# Computed effects of sequence changes in a nanobody against a C39 peptidase family protein

The target was a cysteine peptidase family C39 domain-containing protein from *Sediminibacterium* sp.; the sequence used may be one domain of it. The binder was a nanobody of 118 residues. Every structure was computed, and each reported effect rests on how a structure prediction model scored the interface, not on a measurement.

Target sequence: MLTGVLFNSLHENQPLIVAALLRGLKVNVSMETINDTLQSHPDYPSFLSISDSLNNWKVENLVIQTSAEKLAEIPTPFITSFKQGVFVAVLEVLENEIIIVNQQGKKETIAKNVFLS

Starting nanobody sequence: QVQLVESGGGLVQAGGSLRLSCVVSGSISSGSQYGWYRQAPGKQRELVAAISRSGGKLYVDSVKGRFTISKDNAKKTVYLQMNSLKPEDTADYFCNLISLFDPDEDVWGQGTQVTVSS

A model of the two together, with the target as the first chain:
């Protein structure tokens, strides 16, 4: 599921972030298939290319606008911006920490107050 | 040029019901997605409900079980059925159309006021 974000360029690490989202949903799609599906989309890179690709894989998805206070109410996993212009996949929102996958595909734990800043 | 016109707001007693409609005029991109948001005076606009291009629905906890979003693609209309209304539901209600190709070009209606008296 996609969440509300400030629009920035998604083209850089879009396949890795989508892969992180699918891994969090336990949907098995190879990295080769993710790359091929996304990069062959006529509107790649865009939220539309992500949404169409997820629909192809039977993953229901939405784009929404939400406040930081409502973040814990968003079903994980989701994609959101972090540090202006950097997108991450959020795997868990805990009481004081957020577990993400960064643009290099690595899992990180970030303090919630740092993430929300 | 895309325009959204909300209707169906008004004054209603607590426990009552209202049905909001949002009619879209103009050309709609196939990559567009609808939502209902609300804004009480002095507060930030907040999501109420959204409906995906495939018909999936999301509701915020405060309205779940009381509100229902639906759409009629042939009429280019999205609805919000509001039941069991509470005074805290009082707000301006806005429909929104987001293009997934370019989300910065989202479109908002003028809003319709819902006032729930106790």
């Amino acid at each position: 599921m996609l969440t509300g974000v400030l629009f920035n360029s998604l083209h850089e690490n879009q396949p890795l972030i989508v892969a992180a989202l699918l891994r969090g949903l336990k949907v098995n799609v190879s990295m080769e298939t993710i790359n091929d599906t996304l990069q062959s989309h006529p509107d790649y890179p865009s939220f539309l290319s992500i949404s169409d690709s997820l629909n192809n894989w039977k993953v229901e998805n939405l784009v929404i606008q939400t406040s930081a206070e409502k973040l814990a109410e968003i079903p994980t996993p989701f994609i959101t911006s972090f540090k202006q212009g950097v997108f991450v996949a959020v795997l868990e929102v805990l009481e004081n920490e957020i577990i993400i996958v960064n643009q290099q595909g690595k899992k990180e734990t970030i303090a919630k107050n740092v993430f929300l800043s | 040029q895309v325009q959204l016109v909300e209707s169906g707001g008004g004054l209603v007693q607590a426990g009552g019901s209202l049905r909001l409609s949002c009619v879209v005029s103009g050309s709609i991109s196939s990559g567009s997605q609808y939502g209902w948001y609300r804004q009480a005076p002095g507060k930030q606009r907040e999501l109420v409900a959204a409906i995906s291009r495939s018909g999936g629905k999301l509701y915020v906890d405060s309205v779940k079980g009381r509100f229902t979003i639906s759409k009629d693609n042939a009429k280019k209309t999205v609805y919000l059925q509001m039941n069991s209304l509470k005074p805290e539901d009082t707000a301006d209600y806005f429909c929104n159309l987001i293009s997934l190709f370019d989300p910065d070009e989202d479109v908002w209606g003028q809003g319709t006021q819902v006032t729930v008296s106790s």

Both chains are numbered sequentially, so the nanobody positions do not follow an antibody numbering scheme.

The target site combined a greasy patch with acidic residues around it. Phe47 and Leu48 lay on a helix, while Leu62, Val63, Ile64 and Pro75 came from loops. The acids were Asp43, Asp52, Glu60 and Glu73. In the starting model, CDR2 of the nanobody covered Leu62 and reached Glu60 and Asp52. CDR3 lay against Phe47, Leu48 and Val63, and Gln33 in CDR1 touched Leu62 and Val63. The starting nanobody was the first running best.

## 1. L58Q

Leu58 sat in CDR2 of the binder and packed against the target's Leu62. The change put a polar amide in place of its greasy side chain.

L58Q in the binder: likely a much poorer binder than the running best, which stayed as it was. The model gave no dependable placement for the mutant, so no new contacts could be read. A probable reason is that glutamine is too polar to replace leucine against a nonpolar neighbor.

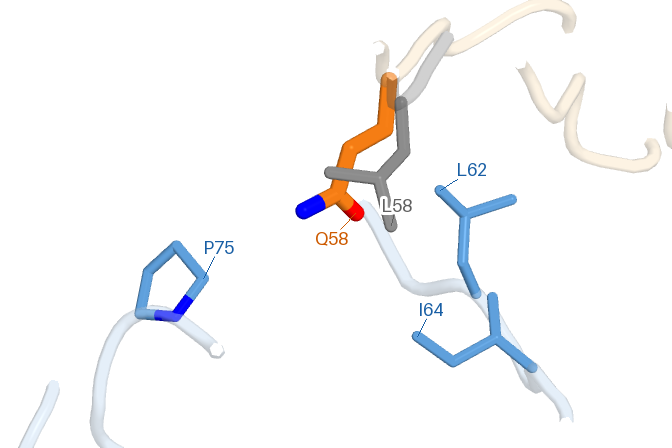
Close-up of L58Q with target residues Leu62, Ile64 and Pro75; the old side chain is gray, the new one orange and the target blue. Each close-up shows one of several predicted models, with close polar atoms joined by dashes; the text counts only contacts that most of the models share.

## 2. Y34F, S52T, S54R and G56N

Three of these changes fell in CDR2. Ser52 hydrogen-bonded to the target's Glu60 and packed on Leu62, Ser54 also hydrogen-bonded to Glu60, and Gly56 reached Glu60 through its backbone. Tyr34, in CDR1, had no steady target contact.

Engineered into the running best, the four changes together were predicted to loosen binding to the target by a large margin, and they were dropped. The mutant's pose was too uncertain to interpret. Three residues near Glu60 had changed at once, which may have disturbed that polar cluster, but the share of each change is unknown.

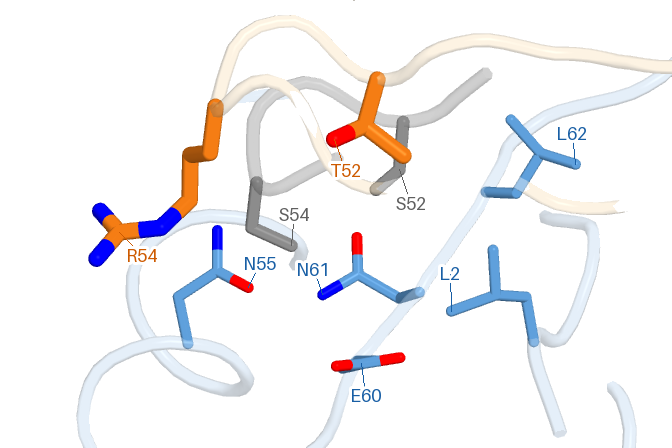
Close-up of S52T and S54R with target residues Leu2, Asn55, Glu60, Asn61 and Leu62.

## 3. I28V, S52T and R53S

Arg53, in CDR2, hydrogen-bonded to the target's Ser51 and formed a salt bridge with Asp52. Ser52 beside it contacted Glu60 and Leu62. Ile28, in CDR1, made no lasting contact.

The triple mutant behaved as a badly compromised binder in the predictions, and the running best was unchanged. Again the model did not settle on a trustworthy pose. Serine carries no charge, so R53S would have removed the salt bridge to Asp52; that is a plausible contributor, though the trial did not isolate it.

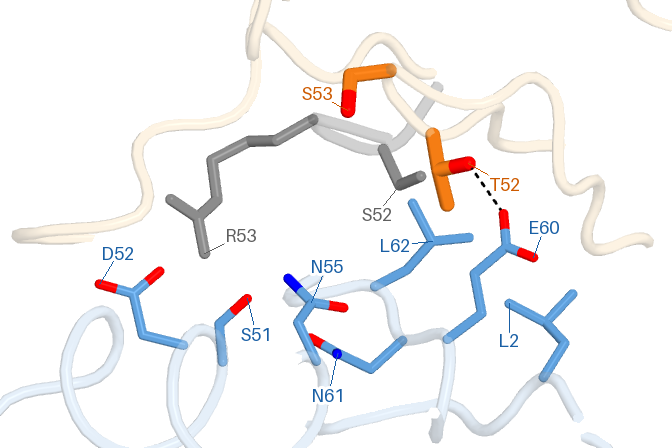
Close-up of S52T and R53S with target residues Leu2, Ser51, Asp52, Asn55, Glu60, Asn61 and Leu62.

## 4. G56D, L100V and D104R

Leu100, in CDR3, packed on the target's Phe47, Leu48 and Val63, and its backbone hydrogen-bonded to the backbones of Phe47 and Leu48. Gly56 made its backbone hydrogen bond to Glu60. Asp104, also in CDR3, had no steady partner.

The short version for G56D, L100V and D104R: likely much worse binding, with the running best kept. No reliable interface was modelled. G56D would have brought a negative charge toward the negative Glu60, a likely source of repulsion, but the other two changes could have contributed as well.

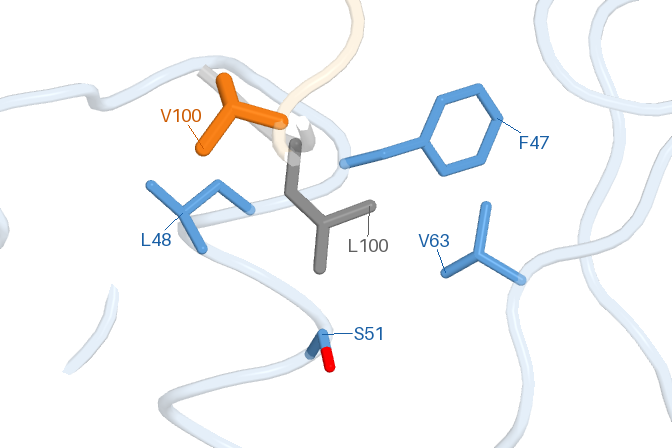
Close-up of L100V with target residues Phe47, Leu48, Ser51 and Val63.

## 5. S52L, I98E, F101Y and D104S

This mutant changed CDR2 once and CDR3 three times. Ser52 bonded to Glu60 and packed on Leu62, Phe101 packed on the target's Asp43, and Ile98 made only slight contact with Val63. Asp104 remained without a steady contact.

By the model's reckoning, the four-change variant was a far weaker binder than the running best, and none of it was carried forward. Its pose could not be trusted. Leucine cannot hydrogen-bond through its side chain, so S52L probably cost the link to Glu60, but the result belongs to all four changes together.

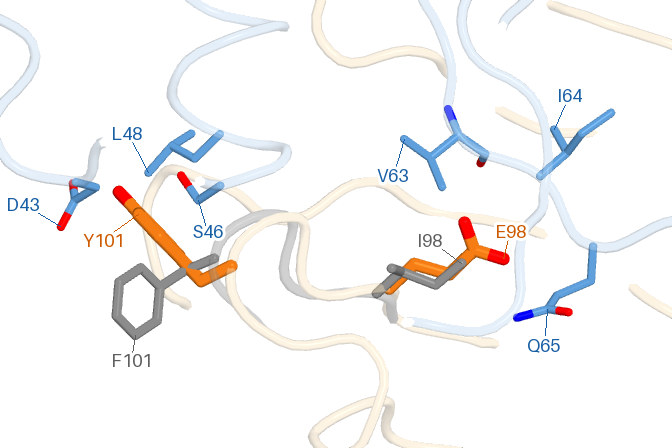
Close-up of F101Y and I98E, with the variant laid onto the earlier design's pose and target residues Asp43, Ser46, Leu48, Val63, Ile64 and Gln65.

## 6. S52I

Here Ser52 changed alone. Its small polar side chain hydrogen-bonded to Glu60 while also resting against Leu62 of the target.

S52I in the binder: likely a far poorer binder than the running best, which was retained. The model offered no convincing placement. Isoleucine is bulkier than serine and has no hydroxyl, so it probably gave up the hydrogen bond to Glu60 without fitting the same space.

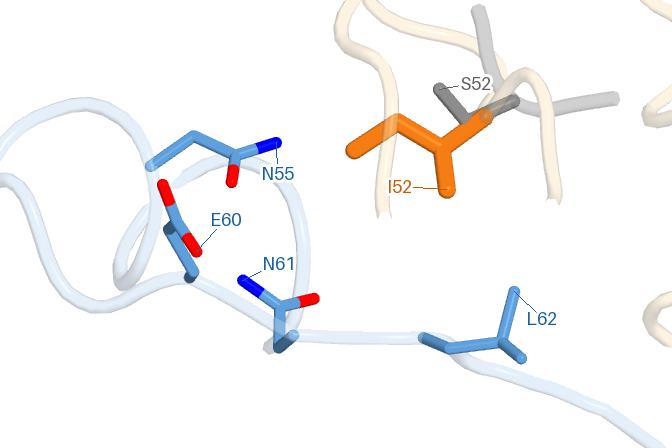
Close-up of S52I with target residues Asn55, Glu60, Asn61 and Leu62.

## 7. A50G, S52L, S54G and G56S

All four changes lay in CDR2. Ala50 packed on the target's Leu62, Ser52 touched both Leu62 and Glu60, and Ser54 and the backbone of Gly56 each hydrogen-bonded to Glu60.

Engineered into the running best, this set was predicted to loosen binding to the target severely, and the earlier sequence stood. The predicted complex was not well defined. S52L and S54G both removed side-chain hydroxyls that had bonded to Glu60, which may explain part of the loss.

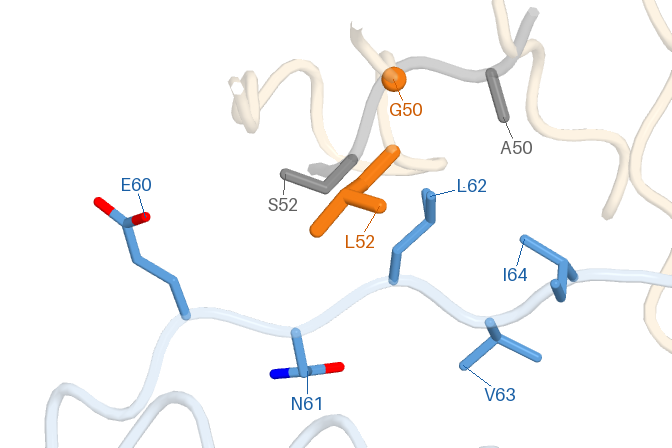
Close-up of S52L and A50G with target residues Glu60, Asn61, Leu62, Val63 and Ile64.

## 8. Q33W, I51M, G56N and D104I

Gln33, in CDR1, packed on the target's Leu62 and Val63, and its side chain hydrogen-bonded to the backbone of Val63. Ile51 grazed Leu62, Gly56 held Glu60 through its backbone, and Asp104 had no steady contact.

The variant behaved as a severely compromised binder in the predictions, so the running best did not change. No contacts could be assigned with confidence. Tryptophan is much larger than glutamine and may not have fitted in the space between binder and target, although the other changes leave this unproven.

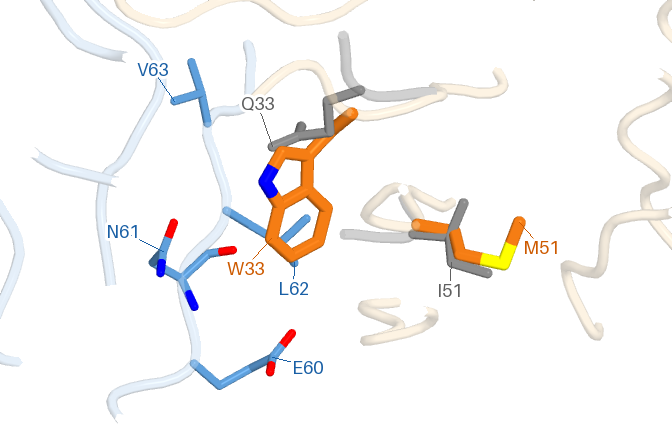
Close-up of Q33W and I51M, with the variant laid onto the earlier design's pose and target residues Glu60, Asn61, Leu62 and Val63.

## 9. R53Y

Arg53 changed alone in this mutant. In the running best it paired with the target's Asp52 and hydrogen-bonded to Ser51.

The short version for R53Y: likely far worse binding, and the change was not kept. The model again lacked a dependable pose. Tyrosine is large and can hydrogen-bond, but it has no positive charge to offer Asp52, and that is the likeliest reason for the loss.

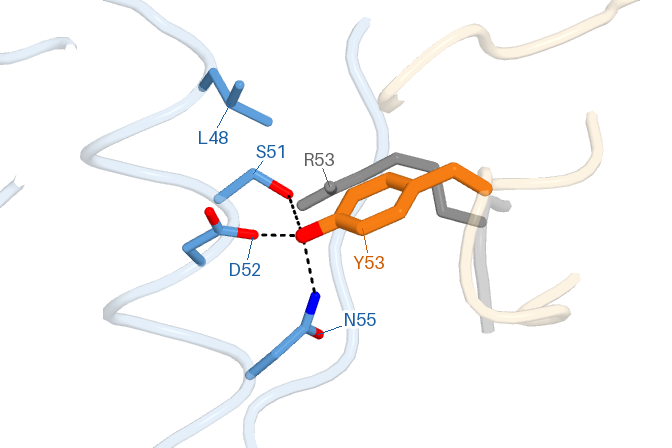
Close-up of R53Y with target residues Leu48, Ser51, Asp52 and Asn55.

## 10. F101R

Phe101, in CDR3, packed its aromatic ring on the target's Asp43. The change replaced that ring with a long, positively charged side chain.

By the model's reckoning, the F101R variant was a stronger binder than the running best, and it became the new one. Arg101 formed a salt bridge with Asp43 and packed on both Asp43 and Leu48. The opposite charges probably suited each other better than an acid facing a nonpolar ring.

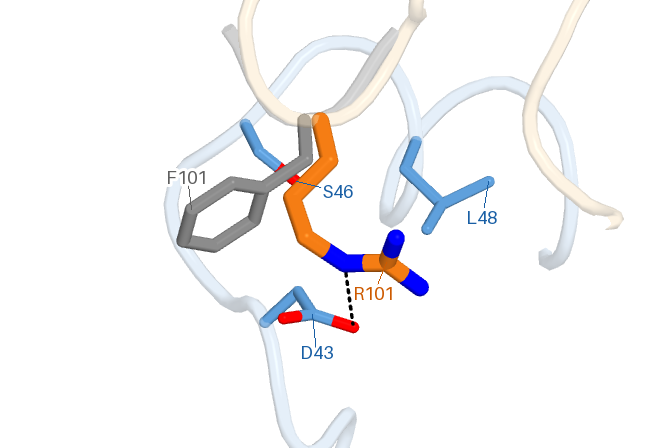
Close-up of F101R with target residues Asp43, Ser46 and Leu48.

## 11. S29G, R53S, K57T and L58Y

These changes were made on the background carrying Arg101. Leu58 now packed on the target's Leu62, Ile64 and Pro75, and Arg53 still held Ser51 and Asp52. Ser29 and Lys57 had no steady contacts.

The four changes in the binder: likely a poorer binder than the running best, which was kept. Ser53 made no steady contact, Tyr58 packed only on Leu62, and Thr57 just brushed Leu62. The hydrogen bond from Ser54 to Glu60 also disappeared. Loss of the charged pairing at Arg53 is a likely factor, but L58Y was not tested separately here.

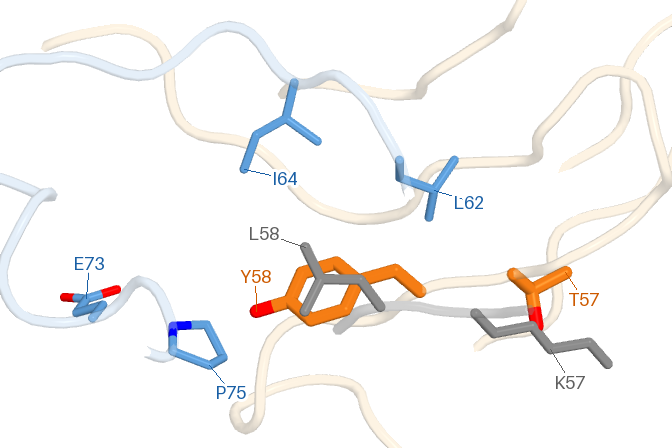
Close-up of L58Y and K57T with target residues Leu62, Ile64, Glu73 and Pro75.

## 12. G56T, K57T, P103L and D106Q

Two changes were in CDR2 and two in CDR3. Gly56 made slight contact with the target's Glu60, Lys57 had no steady contact, Pro103 packed on Phe47, and Asp106 hydrogen-bonded to Gln65.

Engineered into the running best, the four changes were predicted to tighten binding to the target, and all were carried forward. Thr56 packed on Glu60, Leu103 reached Val63 as well as Phe47, and Gln106 kept the bond to Gln65. Ser54 lost its bond to Glu60, and Leu100 its packing on Phe47. Leucine's flexible nonpolar side chain may have helped at position 103, but the gain cannot be divided among the four.

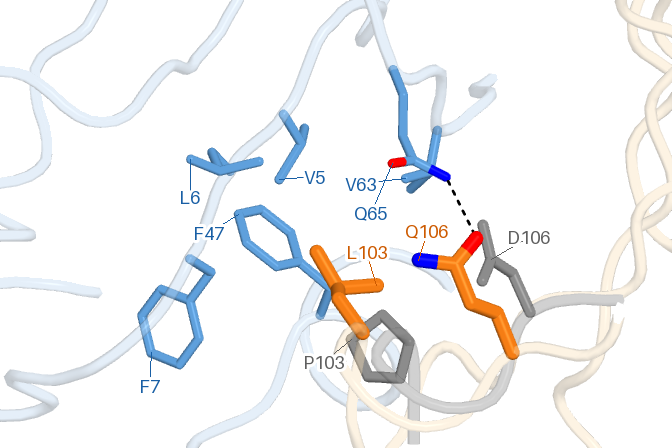
Close-up of P103L and D106Q with target residues Val5, Leu6, Phe7, Phe47, Val63 and Gln65.

## 13. L58Y

On the new background, Leu58 packed on the target's Leu62 and Ile64. The mutant carried this one change, from an aliphatic side chain to an aromatic one.

Variant L58Y behaved as an improved binder in the predictions and became the running best. Tyr58 packed on Leu62, Ile64 and Pro75. Nearby, Tyr37 gained a hydrogen bond to Gln65, and Asp61 packed on Glu73 and bonded to it through its backbone. The larger aromatic side chain probably covered more of the nonpolar patch than leucine had.

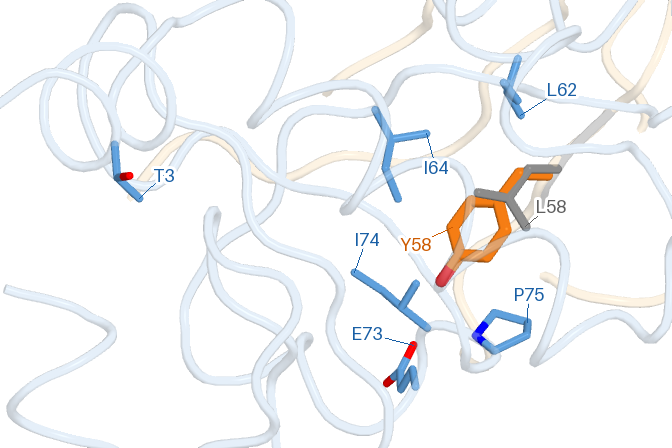
Close-up of L58Y with target residues Thr3, Leu62, Ile64, Glu73, Ile74 and Pro75.

## 14. G31F, I51T, L100A and Q106Y

Leu100 packed on the target's Leu48 and Val63 and held Leu48 backbone to backbone. Gln106 hydrogen-bonded to Gln65, while Gly31 and Ile51 made only slight contacts with Leu48 and Leu62.

The short version for these four changes: likely much worse binding, and the running best stayed in place. Phe31 gained packing on Leu48, and Ile98 gained packing on Val63. Against that, Ala100 kept only its backbone bond, Tyr106 packed on Gln65 without the hydrogen bond, and contacts from Tyr37, Ser52 and Tyr58 were lost. Alanine's small side chain probably left the nonpolar surface less well covered, though the changes were not separated.

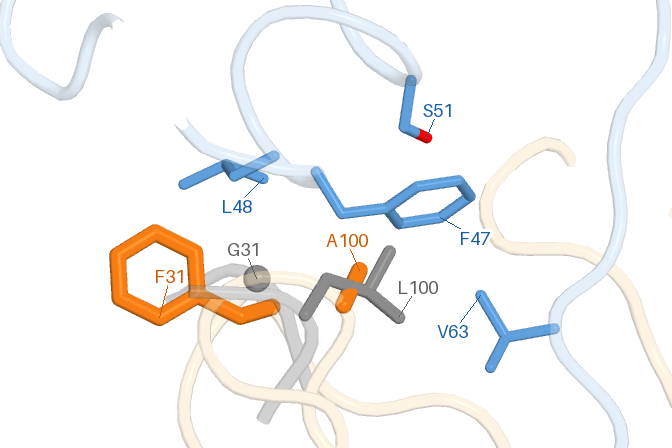
Close-up of L100A and G31F with target residues Phe47, Leu48, Ser51 and Val63.

## 15. S54L, T57E and I98Q

Ser54 no longer had a steady contact, Thr57 lightly touched the target's Leu62, and Ile98 packed on Gln65. The mutant changed all three.

By the model's reckoning, the S54L, T57E and I98Q variant was a stronger binder than the running best, which it replaced. Leu54 packed on Asn55, Glu57 still only brushed Leu62, and Gln98 touched Gln65 lightly. One hydrogen bond from Tyr37 to Gln65 was lost. The new packing by Leu54 is the clearest gain in contact, but it cannot be given sole credit.

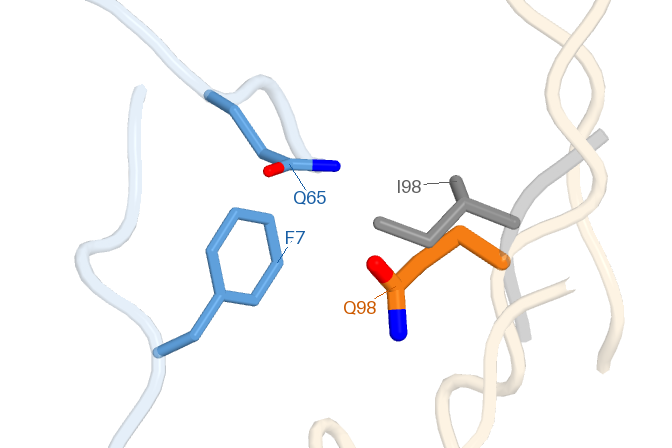
Close-up of I98Q with target residues Phe7 and Gln65.

## 16. Y58V

Tyr58 packed on the target's Leu62, Ile64 and Pro75. This single change replaced it with a much smaller, branched aliphatic side chain.

Y58V in the binder: likely a poorer binder than the running best, which was left unchanged. Val58 packed only on Leu62, and Asp61 lost its packing on Glu73. Valine was probably too short to cover the patch that tyrosine had spanned.

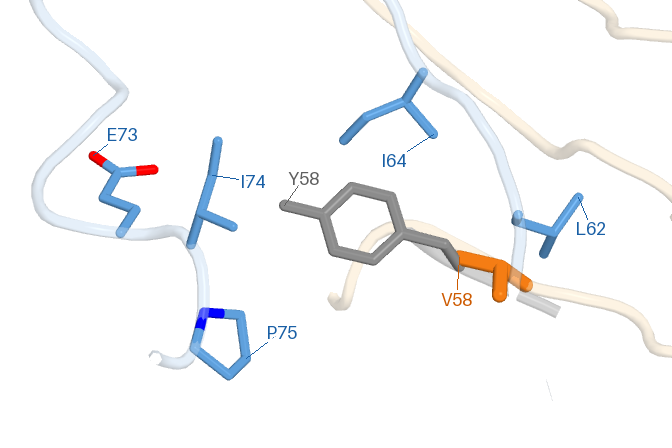
Close-up of Y58V with target residues Leu62, Ile64, Glu73, Ile74 and Pro75.

## Overall best design

The best design was the one reached with S54L, T57E and I98Q. It also carried F101R, G56T, P103L, D106Q and L58Y, and it was predicted to be a far better binder than the starting nanobody, with a confidently modelled interface.

Final nanobody sequence: QVQLVESGGGLVQAGGSLRLSCVVSGSISSGSQYGWYRQAPGKQRELVAAISRLGTEYYVDSVKGRFTISKDNAKKTVYLQMNSLKPEDTADYFCNLQSLRDLDEQVWGQGTQVTVSS

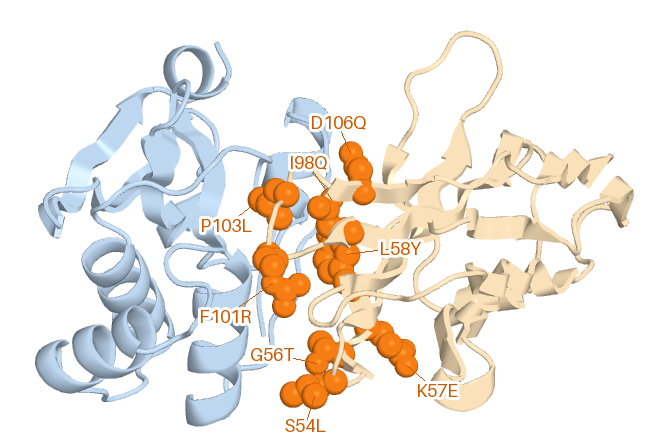
The whole final complex, with the target pale blue, the binder pale orange and the side chains that differ from the start shown as orange spheres.

## What this target wants from a binder

The predictions favored a large aromatic side chain at position 58, over the target's Leu62, Ile64 and Pro75. Tyrosine did better than leucine when tested alone, while valine fell short of tyrosine and glutamine fell well short of leucine. They also favored positive charge facing the target's acids: Arg53 toward Asp52 and Arg101 toward Asp43. Position 52 favored a small serine, since isoleucine alone was strongly disfavored.

Other lessons are less certain because changes came together. Leu100 appeared worth keeping against Leu48 and Val63, and Gln33 against Leu62 and Val63. Leu54, Thr56, Leu103 and Gln106 all arrived in favorable combinations, with Gln106 keeping a polar link to Gln65. The predictions advised against removing the arginine at position 53, placing a short or polar side chain at position 58, and putting bulk at position 52. An added acid near Glu60 also looked risky, though it was never tested alone.